# Side-chain replacements in a minibinder against Cse60

The target was sporulation protein Cse60 from Lactobacillaceae.

Target sequence: MTRVKVFSSYHENELDILMNKWLAEHPDINIRDIKLSSSLASVNDDGIPLFTAMVIFTPRTAPI

Starting minibinder sequence: SKEEEAEKRLFARIAQRLVKVAQKIQKEGPDQLIKALEEELAEAAEDEKPILAAVLETLKQQPPEHQAVVLATFIALFYEAANS

In silico complex, binder last:
């Protein structure tokens, strides 16, 4: 069954760190794709980039 | 493959549900975003539920003033995934 895991950060390098940490903690998944996007989030009339990563994956079927 | 096409259709259905949420908050206000998404999750098909739950959890972690732009990001990402 297809699942997703999402990461968001105002810092692109923090996004990479969070994603790699999560992937290391879940070696039992099959990664289908990783989608990256950015958008402008406004806090006080200033546009601040918000970076989003979406990992699309399936659980690995374990042998019995 | 059949599995890839079914996965793309799943992503299209997810995107369509998120568009419904966006349309509802456009009419009712952005403070209704989480409630509208919870309603879509409750009505979702079994293959949609884990994905919508992940989207909902992510949006709940965002400041309320950012939730609408993050929702729009999800809509774009799921349509991209549906058409890749």
């Amino acid at each position: 069954m297809t699942r997703v895991k999402v990461f968001s950060s105002y810092h692109e390098n923090e996004l990479d760190i969070l994603m790699n940490k999560w992937l290391a903690e879940h070696p039992d998944i099959n990664i289908r794709d990783i989608k990256l996007s950015s958008s402008l989030a406004s806090v006080n009339d200033d546009g601040i980039p918000l970076f989003t990563a979406m990992v699309i994956f399936t659980p690995r079927t374990a042998p019995i | 493959s059949k599995e890839e096409e079914a996965e793309k259709r799943l992503f299209a259905r997810i995107a369509q549900r998120l568009v419904k949420v966006a349309q509802k908050i456009q009419k009712e206000g952005p403070d209704q975003l989480i409630k509208a998404l919870e309603e879509e999750l409750a009505e979702a098909a079994e293959d949609e539920k884990p994905i919508l739950a992940a989207v909902l959890e992510t949006l709940k972690q965002q400041p309320p003033e950012h939730q609408a732009v993050v929702l729009a990001t999800f809509i774009a990402l799921f349509y991209e995934a549906a058409n890749s």

All structures and effects on binding described here were predicted by computer, not measured.

## Round 1: Glu7Lys

Glu7, in the binder's first helix, was replaced with lysine. The glutamate had rested against target Thr2, hydrogen-bonded to it, and formed a salt bridge with target Arg32.

Predicted affinity decreased, so the starting design remained the current lead. The variant could not be placed on the target reliably, leaving its contacts unknown. A likely explanation was that reversing the charge turned an attraction to Arg32 into a repulsion.

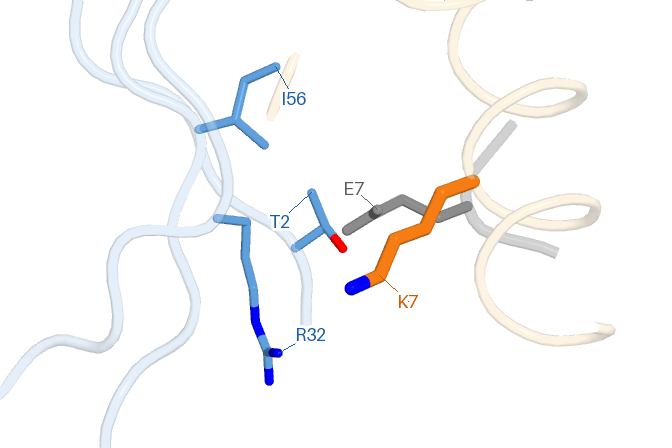
Glu7Lys, with the old side chain in gray, the new one in orange, and target Thr2, Arg32 and Ile56 in blue. Each close-up shows one of several predicted models, with close polar atoms joined by dashes; the description keeps to bonds found in a majority of the models.

## Round 2: Thr58His

In helix 3, binder Thr58, which lay against Val6 on a target strand, became histidine.

Predicted affinity increased, and this variant became the current lead. His58 kept the Val6 contact, reached target Phe7 and hydrogen-bonded to target Ser8, although binder His66 lost contact with target Ala41. The imidazole probably suited this stretch because it offered both a flat packing surface and a polar nitrogen within reach of the serine.

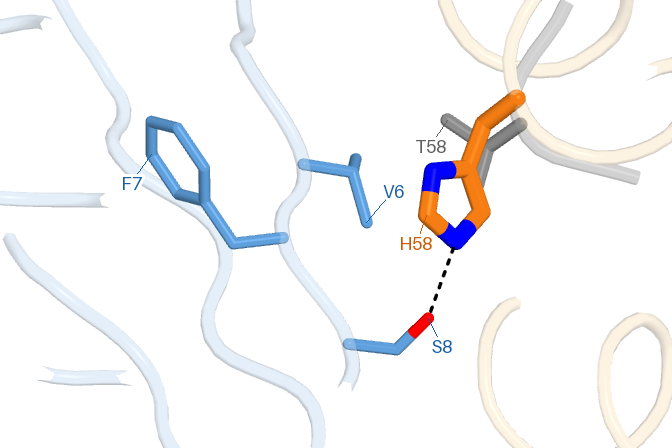
Thr58His beside target Val6, Phe7 and Ser8.

## Round 3: Glu80Ala

Binder Glu80 in helix 4, which only grazed target Lys35 and Leu36, was trimmed to alanine.

Predicted affinity was essentially unchanged, and the replacement was not kept. Ala80 made no consistent contact with the target. Since removing the carboxylate cost so little, the glutamate was probably contributing little in the first place.

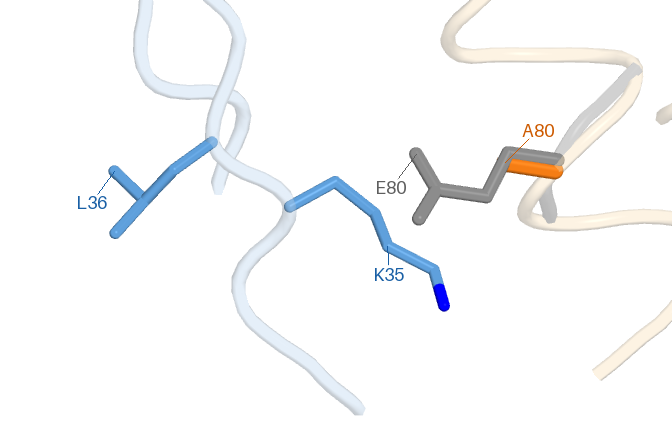
Glu80Ala near target Lys35 and Leu36.

## Round 4: Glu80Asp

The same binder glutamate, at the fringe of target Lys35 and Leu36, was changed to aspartate, which carries the same charge on a shorter side chain.

This was expected neither to help nor to hurt, and the current lead stood. Asp80 did form a salt bridge with Lys35. Such pairs can be worth little at the edge of an interface, perhaps because both charges give up favorable interactions with water to meet.

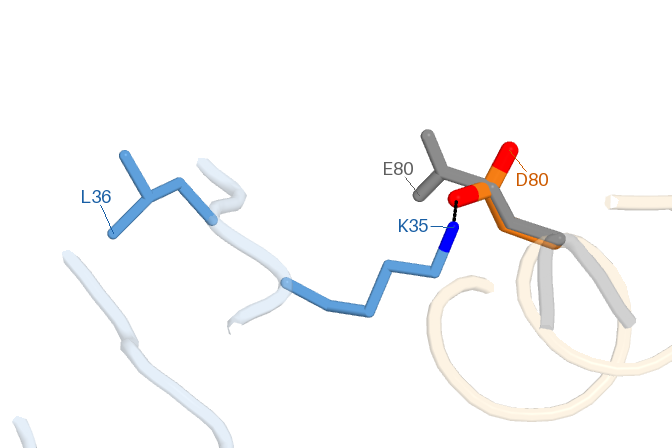
Glu80Asp with target Lys35 and Leu36.

## Round 5: His58Met

Methionine took the place of binder His58, which had contacted target Val6 and Phe7 and hydrogen-bonded to target Ser8.

The replacement was expected to hurt binding, so histidine stayed. Met58 touched Val6 and Ser8 but lacked the hydrogen bond and the Phe7 contact. Binder Val69 also parted from target Ala41, and binder Phe78 from target Val4. Together with the threonine result, this suggested that the site favored histidine's combination of ring shape and polarity, which length alone could not supply.

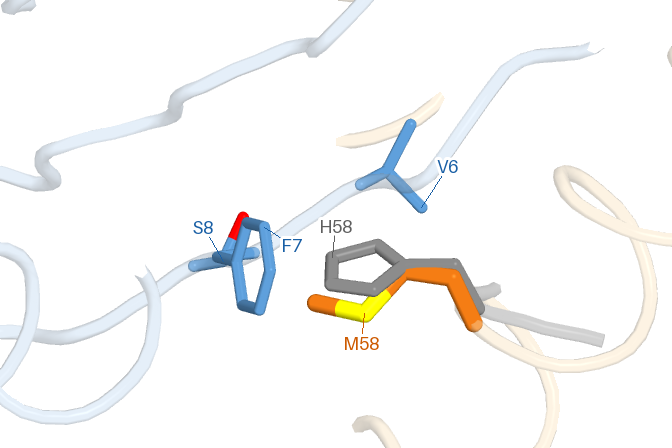
His58Met alongside target Val6, Phe7 and Ser8.

## Round 6: Ala44Gly

Ala44, in a binder loop with no persistent target contact, was replaced with glycine.

Modelled affinity held level, and alanine was retained. Gly44 did not engage the target either. Glycine allows more backbone flexibility, but any loosening of this loop apparently mattered little to the interface.

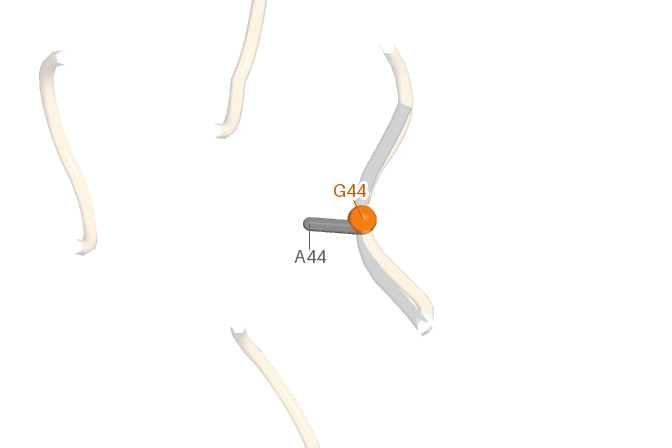
Ala44Gly, with no target residue near enough to be shown.

## Round 7: Glu80Ser

Serine, small and polar but uncharged, was tried at binder Glu80, which had skimmed target Lys35 and Leu36.

There was no appreciable shift in predicted affinity, and the current lead was kept. Ser80 made only glancing contact with Lys35, while binder Phe78 lost its contact with target Val4. As with alanine, the negative charge seemed dispensable.

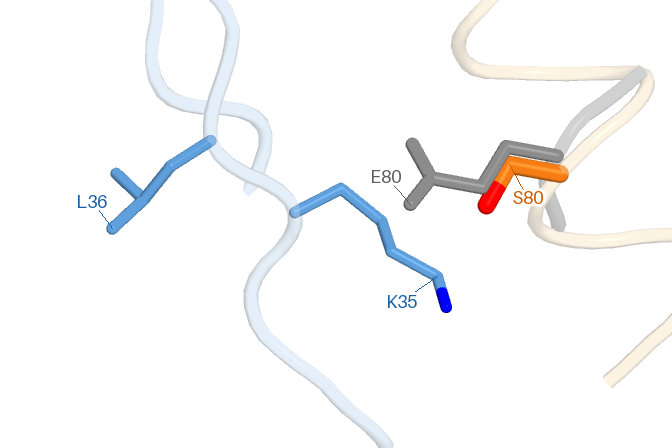
Glu80Ser next to target Lys35 and Leu36.

## Round 8: Phe11Leu

Binder Phe11 in helix 1 had leaned on target Thr2 and Ile56. It was replaced with leucine, a smaller hydrophobic residue.

The change was expected to help, and it joined His58 in the current lead. Leu11 touched only Ile56, but packing appeared elsewhere: binder Glu7 against target Arg32, binder His66 against target Ala41, and binder Ala81 against target Lys35. Binder Ala54 lost contact with target Val4. Removing the bulky ring may have let the helices settle more comfortably onto the target's strands.

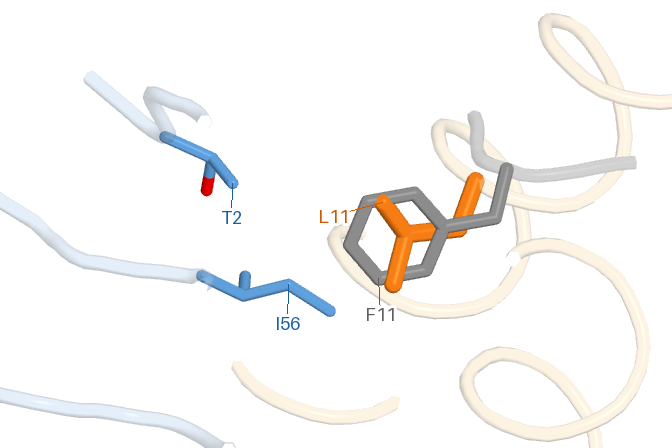
Phe11Leu with target Thr2 and Ile56.

## Round 9: Pro50Gly

Pro50, in the binder's third helix, sat against target Arg3 and was exchanged for glycine.

Predicted affinity stayed about where it was, so proline remained. Gly50 hardly reached Arg3, but neighboring binder Ile51 picked up that contact, possibly compensating. Binder Leu11 also separated from target Ile56 without an evident penalty.

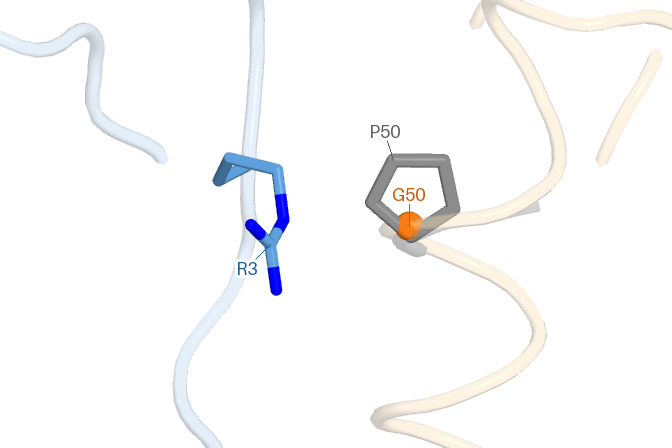
Pro50Gly beside target Arg3.

## Round 10: Glu80Asp

Aspartate was tried at binder position 80 in the lead carrying Leu11, where Glu80 now rested against target Lys35.

The computed effect was neutral, and the replacement was not carried forward. Asp80 kept the packing and added a salt bridge to Lys35. Binder Ser84 hydrogen-bonded to that lysine and binder His66 to the backbone of target Ser42, while binder Leu77 lost contact with target Thr52. The polar gains may have been offset by lost packing or the cost of shedding water.

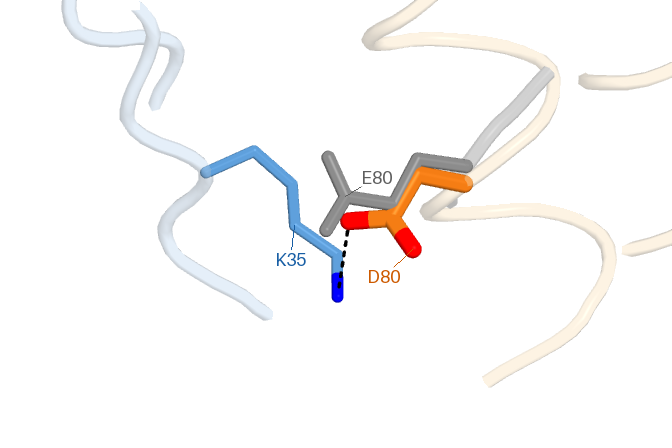
Glu80Asp next to target Lys35.

## Round 11: Phe74Leu

In helix 4, leucine replaced binder Phe74, whose ring lay on target Val6.

Predicted affinity increased sharply, making this the current lead. Leu74 contacted both Val6 and target Thr52. Binder Ala54 regained target Val4, binder His58 added a hydrogen bond to the Val6 backbone, and binder His66 traded target Ala41 for target Leu50. The phenyl ring had plausibly been propping the surfaces apart, whereas leucine could fill the space and still let helix 3 approach the strand.

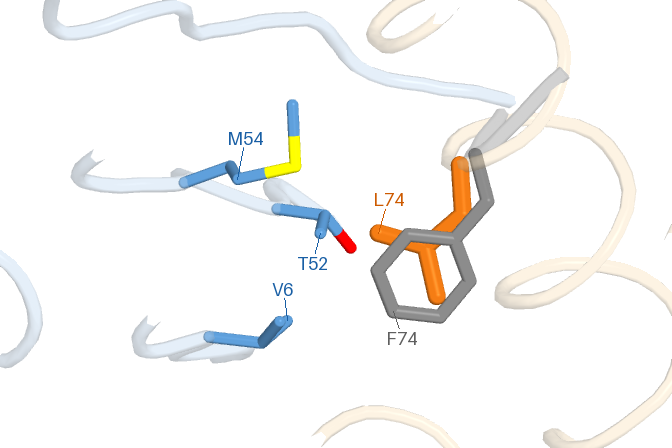
Phe74Leu among target Val6, Thr52 and Met54.

## Round 12: Pro50Asp

Binder Pro50, still in contact with target Arg3, was replaced with negatively charged aspartate.

Expected binding was much the same, and the current lead did not change. Asp50 formed a salt bridge with Arg3, and binder Ile51 also touched that arginine, while binder Glu80 came away from target Lys35. With proline, glycine and aspartate each giving similar predictions, this position appeared tolerant.

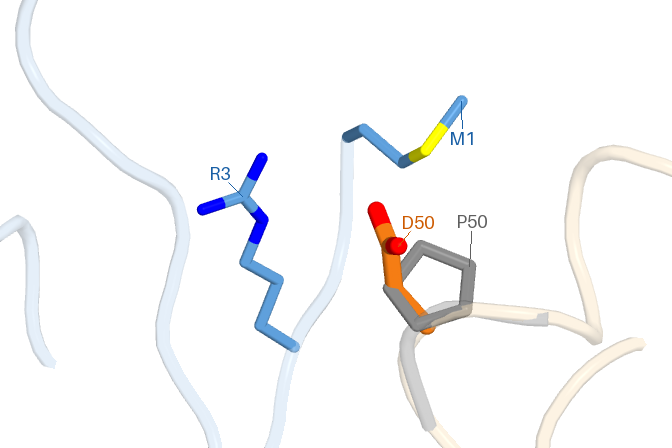
Pro50Asp near target Met1 and Arg3.

## Round 13: Ile51Arg

Arginine was introduced at binder Ile51 in helix 3, where the isoleucine had nestled against target Thr2 and Val4.

A large decrease in predicted affinity followed, and isoleucine was kept. Arg51 still touched both residues and added hydrogen bonds to Thr2, including its backbone. However, the salt bridge from binder Glu7 to target Arg32 disappeared, as did the contact from binder Leu11 to target Ile56. A long, charged side chain probably fitted poorly beside the valine and disturbed the neighboring contacts of helix 1.

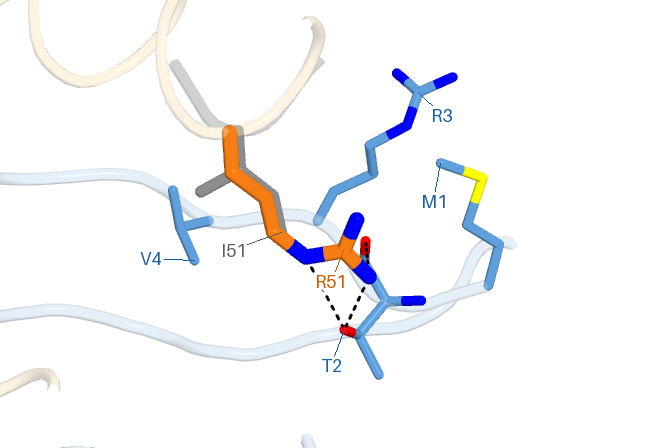
Ile51Arg with target Met1, Thr2, Arg3 and Val4.

## Round 14: Leu74Tyr

Binder Leu74, which spanned target Val6 and Thr52, was changed to tyrosine.

This was expected to hurt, so leucine stayed in the current lead. Tyr74 only brushed Val6. Binder His58 lost its hydrogen bond to the Val6 backbone and its packing against target Ser8, and binder Leu11 left target Ile56, although binder His66 regained target Ala41. Both aromatic residues had now ranked below leucine, suggesting that a ring was too bulky or rigid here.

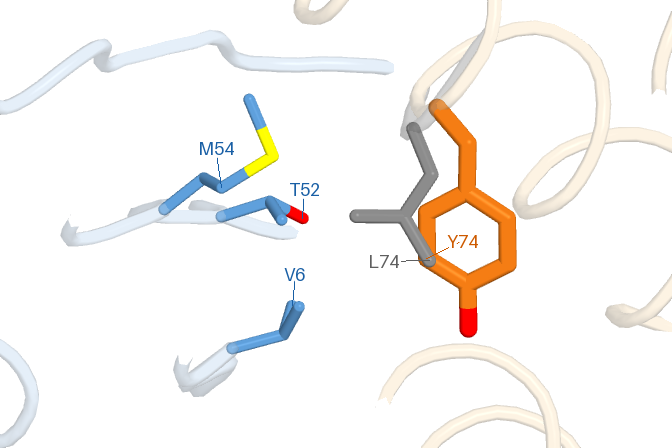
Leu74Tyr near target Val6, Thr52 and Met54.

## Round 15: Glu80Ser

With Leu11 and Leu74 in place, serine was again substituted for binder Glu80, which lay against target Lys35.

Predicted affinity scarcely moved, and glutamate was retained. Ser80 was left with only a faint contact to Lys35, so the packing supplied by the longer side chain seemed to be worth little.

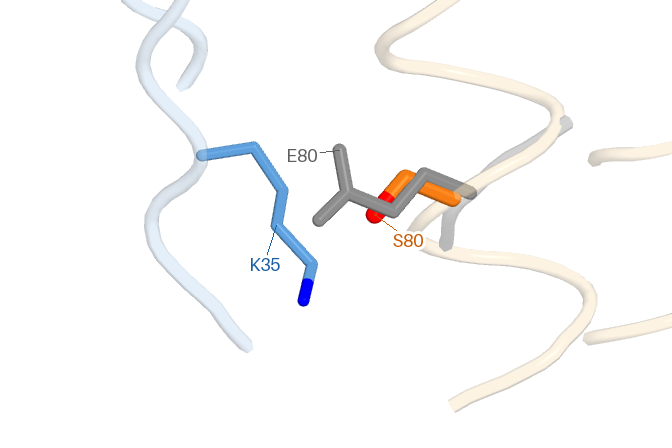
Glu80Ser beside target Lys35.

## Round 16: Glu4Phe

Binder Glu4, early in helix 1 and just within reach of target Arg32, became phenylalanine.

The replacement was predicted to make no real difference and was set aside. Phe4 did settle against Arg32, as aromatic rings often do with arginine. That contact may have been too peripheral to matter, or may simply have replaced a weak attraction between charges.

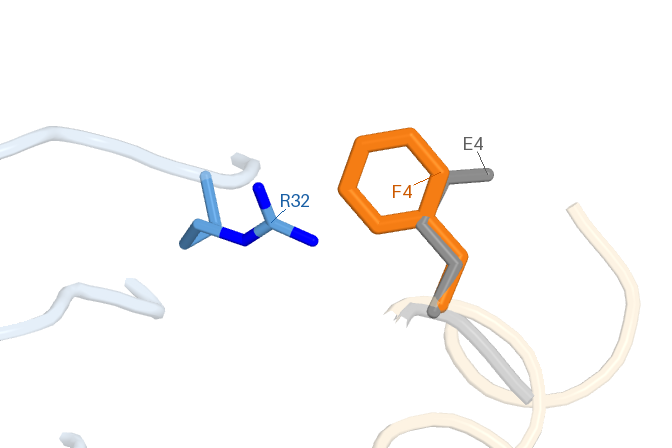
Glu4Phe alongside target Arg32.

## Round 17: Glu80Asp

Binder Glu80, in contact with target Lys35, was shortened to aspartate, this time in the lead containing Leu74.

Modelled affinity was again about the same, leaving the current lead in place. Asp80 lay against Lys35 and formed a salt bridge with it, while binder Leu11 lost contact with target Ile56. The salt bridge had brought no clear predicted benefit in three backgrounds, consistent with a position at the tolerant rim of the interface.

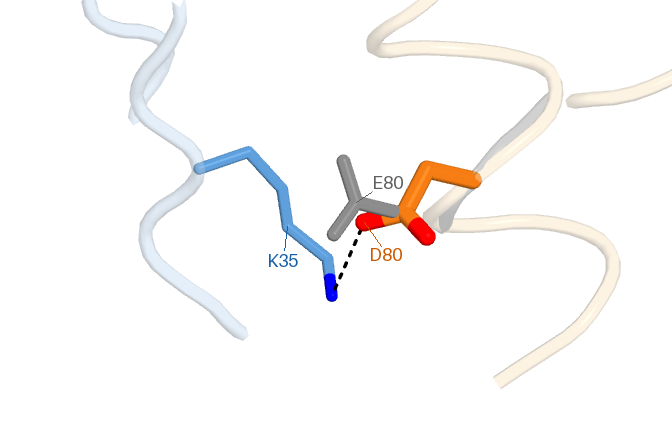
Glu80Asp with target Lys35.

## Phe11Leu + Thr58His + Phe74Leu

The best design overall was the lead from round 11, carrying Phe11Leu + Thr58His + Phe74Leu. Its predicted affinity was far higher than that of the starting design, and its interface was modelled with confidence.

Final sequence: SKEEEAEKRLLARIAQRLVKVAQKIQKEGPDQLIKALEEELAEAAEDEKPILAAVLEHLKQQPPEHQAVVLATLIALFYEAANS

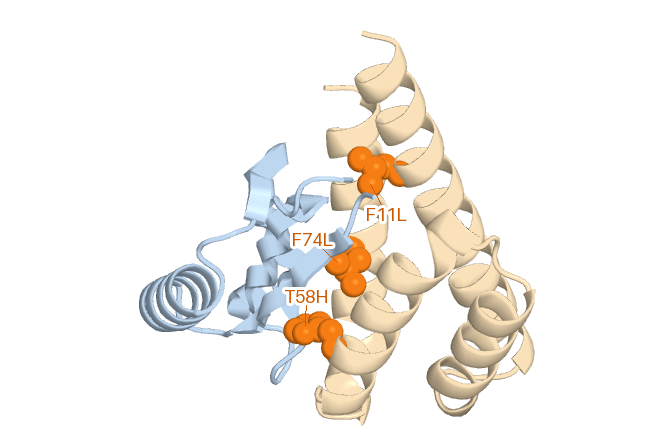
The whole final complex, with the target in pale blue, the binder in pale orange, and side chains that differ from the start as orange spheres.

## What the predictions favored against Cse60

The predictions favored helices lying against the target's strands through medium-sized aliphatic side chains at three binder positions. Leucine at 74, facing target Val6 and Thr52, gave the largest gain. Leucine also outranked phenylalanine at 11, near target Ile56, although that contact came and went even in neutral rounds. Isoleucine at 51, over target Thr2 and Val4, was strongly preferred to arginine.

Two polar binder positions also mattered. Histidine at 58 combined packing along target Val6, Phe7 and Ser8 with hydrogen bonds to Ser8 and the Val6 backbone. Glutamate at 7 paired with target Arg32 and hydrogen-bonded to target Thr2.

Helix 4 supplied much of the remaining modelled interface. Binder His66 and Thr73 hydrogen-bonded to target Tyr10 and Ser39, respectively, while binder Leu77 and Phe78 covered the area around target Met54. These residues were never varied, so their preferences remained untested.

The predictions disfavored aromatic bulk at binder positions 11 and 74, lysine at 7, arginine at 51, and threonine or methionine at 58. Positions 4, 44, 50 and 80 tolerated everything tried, and new salt bridges to target Arg3 or Lys35 left predicted affinity about level. The computed gains appeared to come from side chains whose size and shape fitted the target's strands.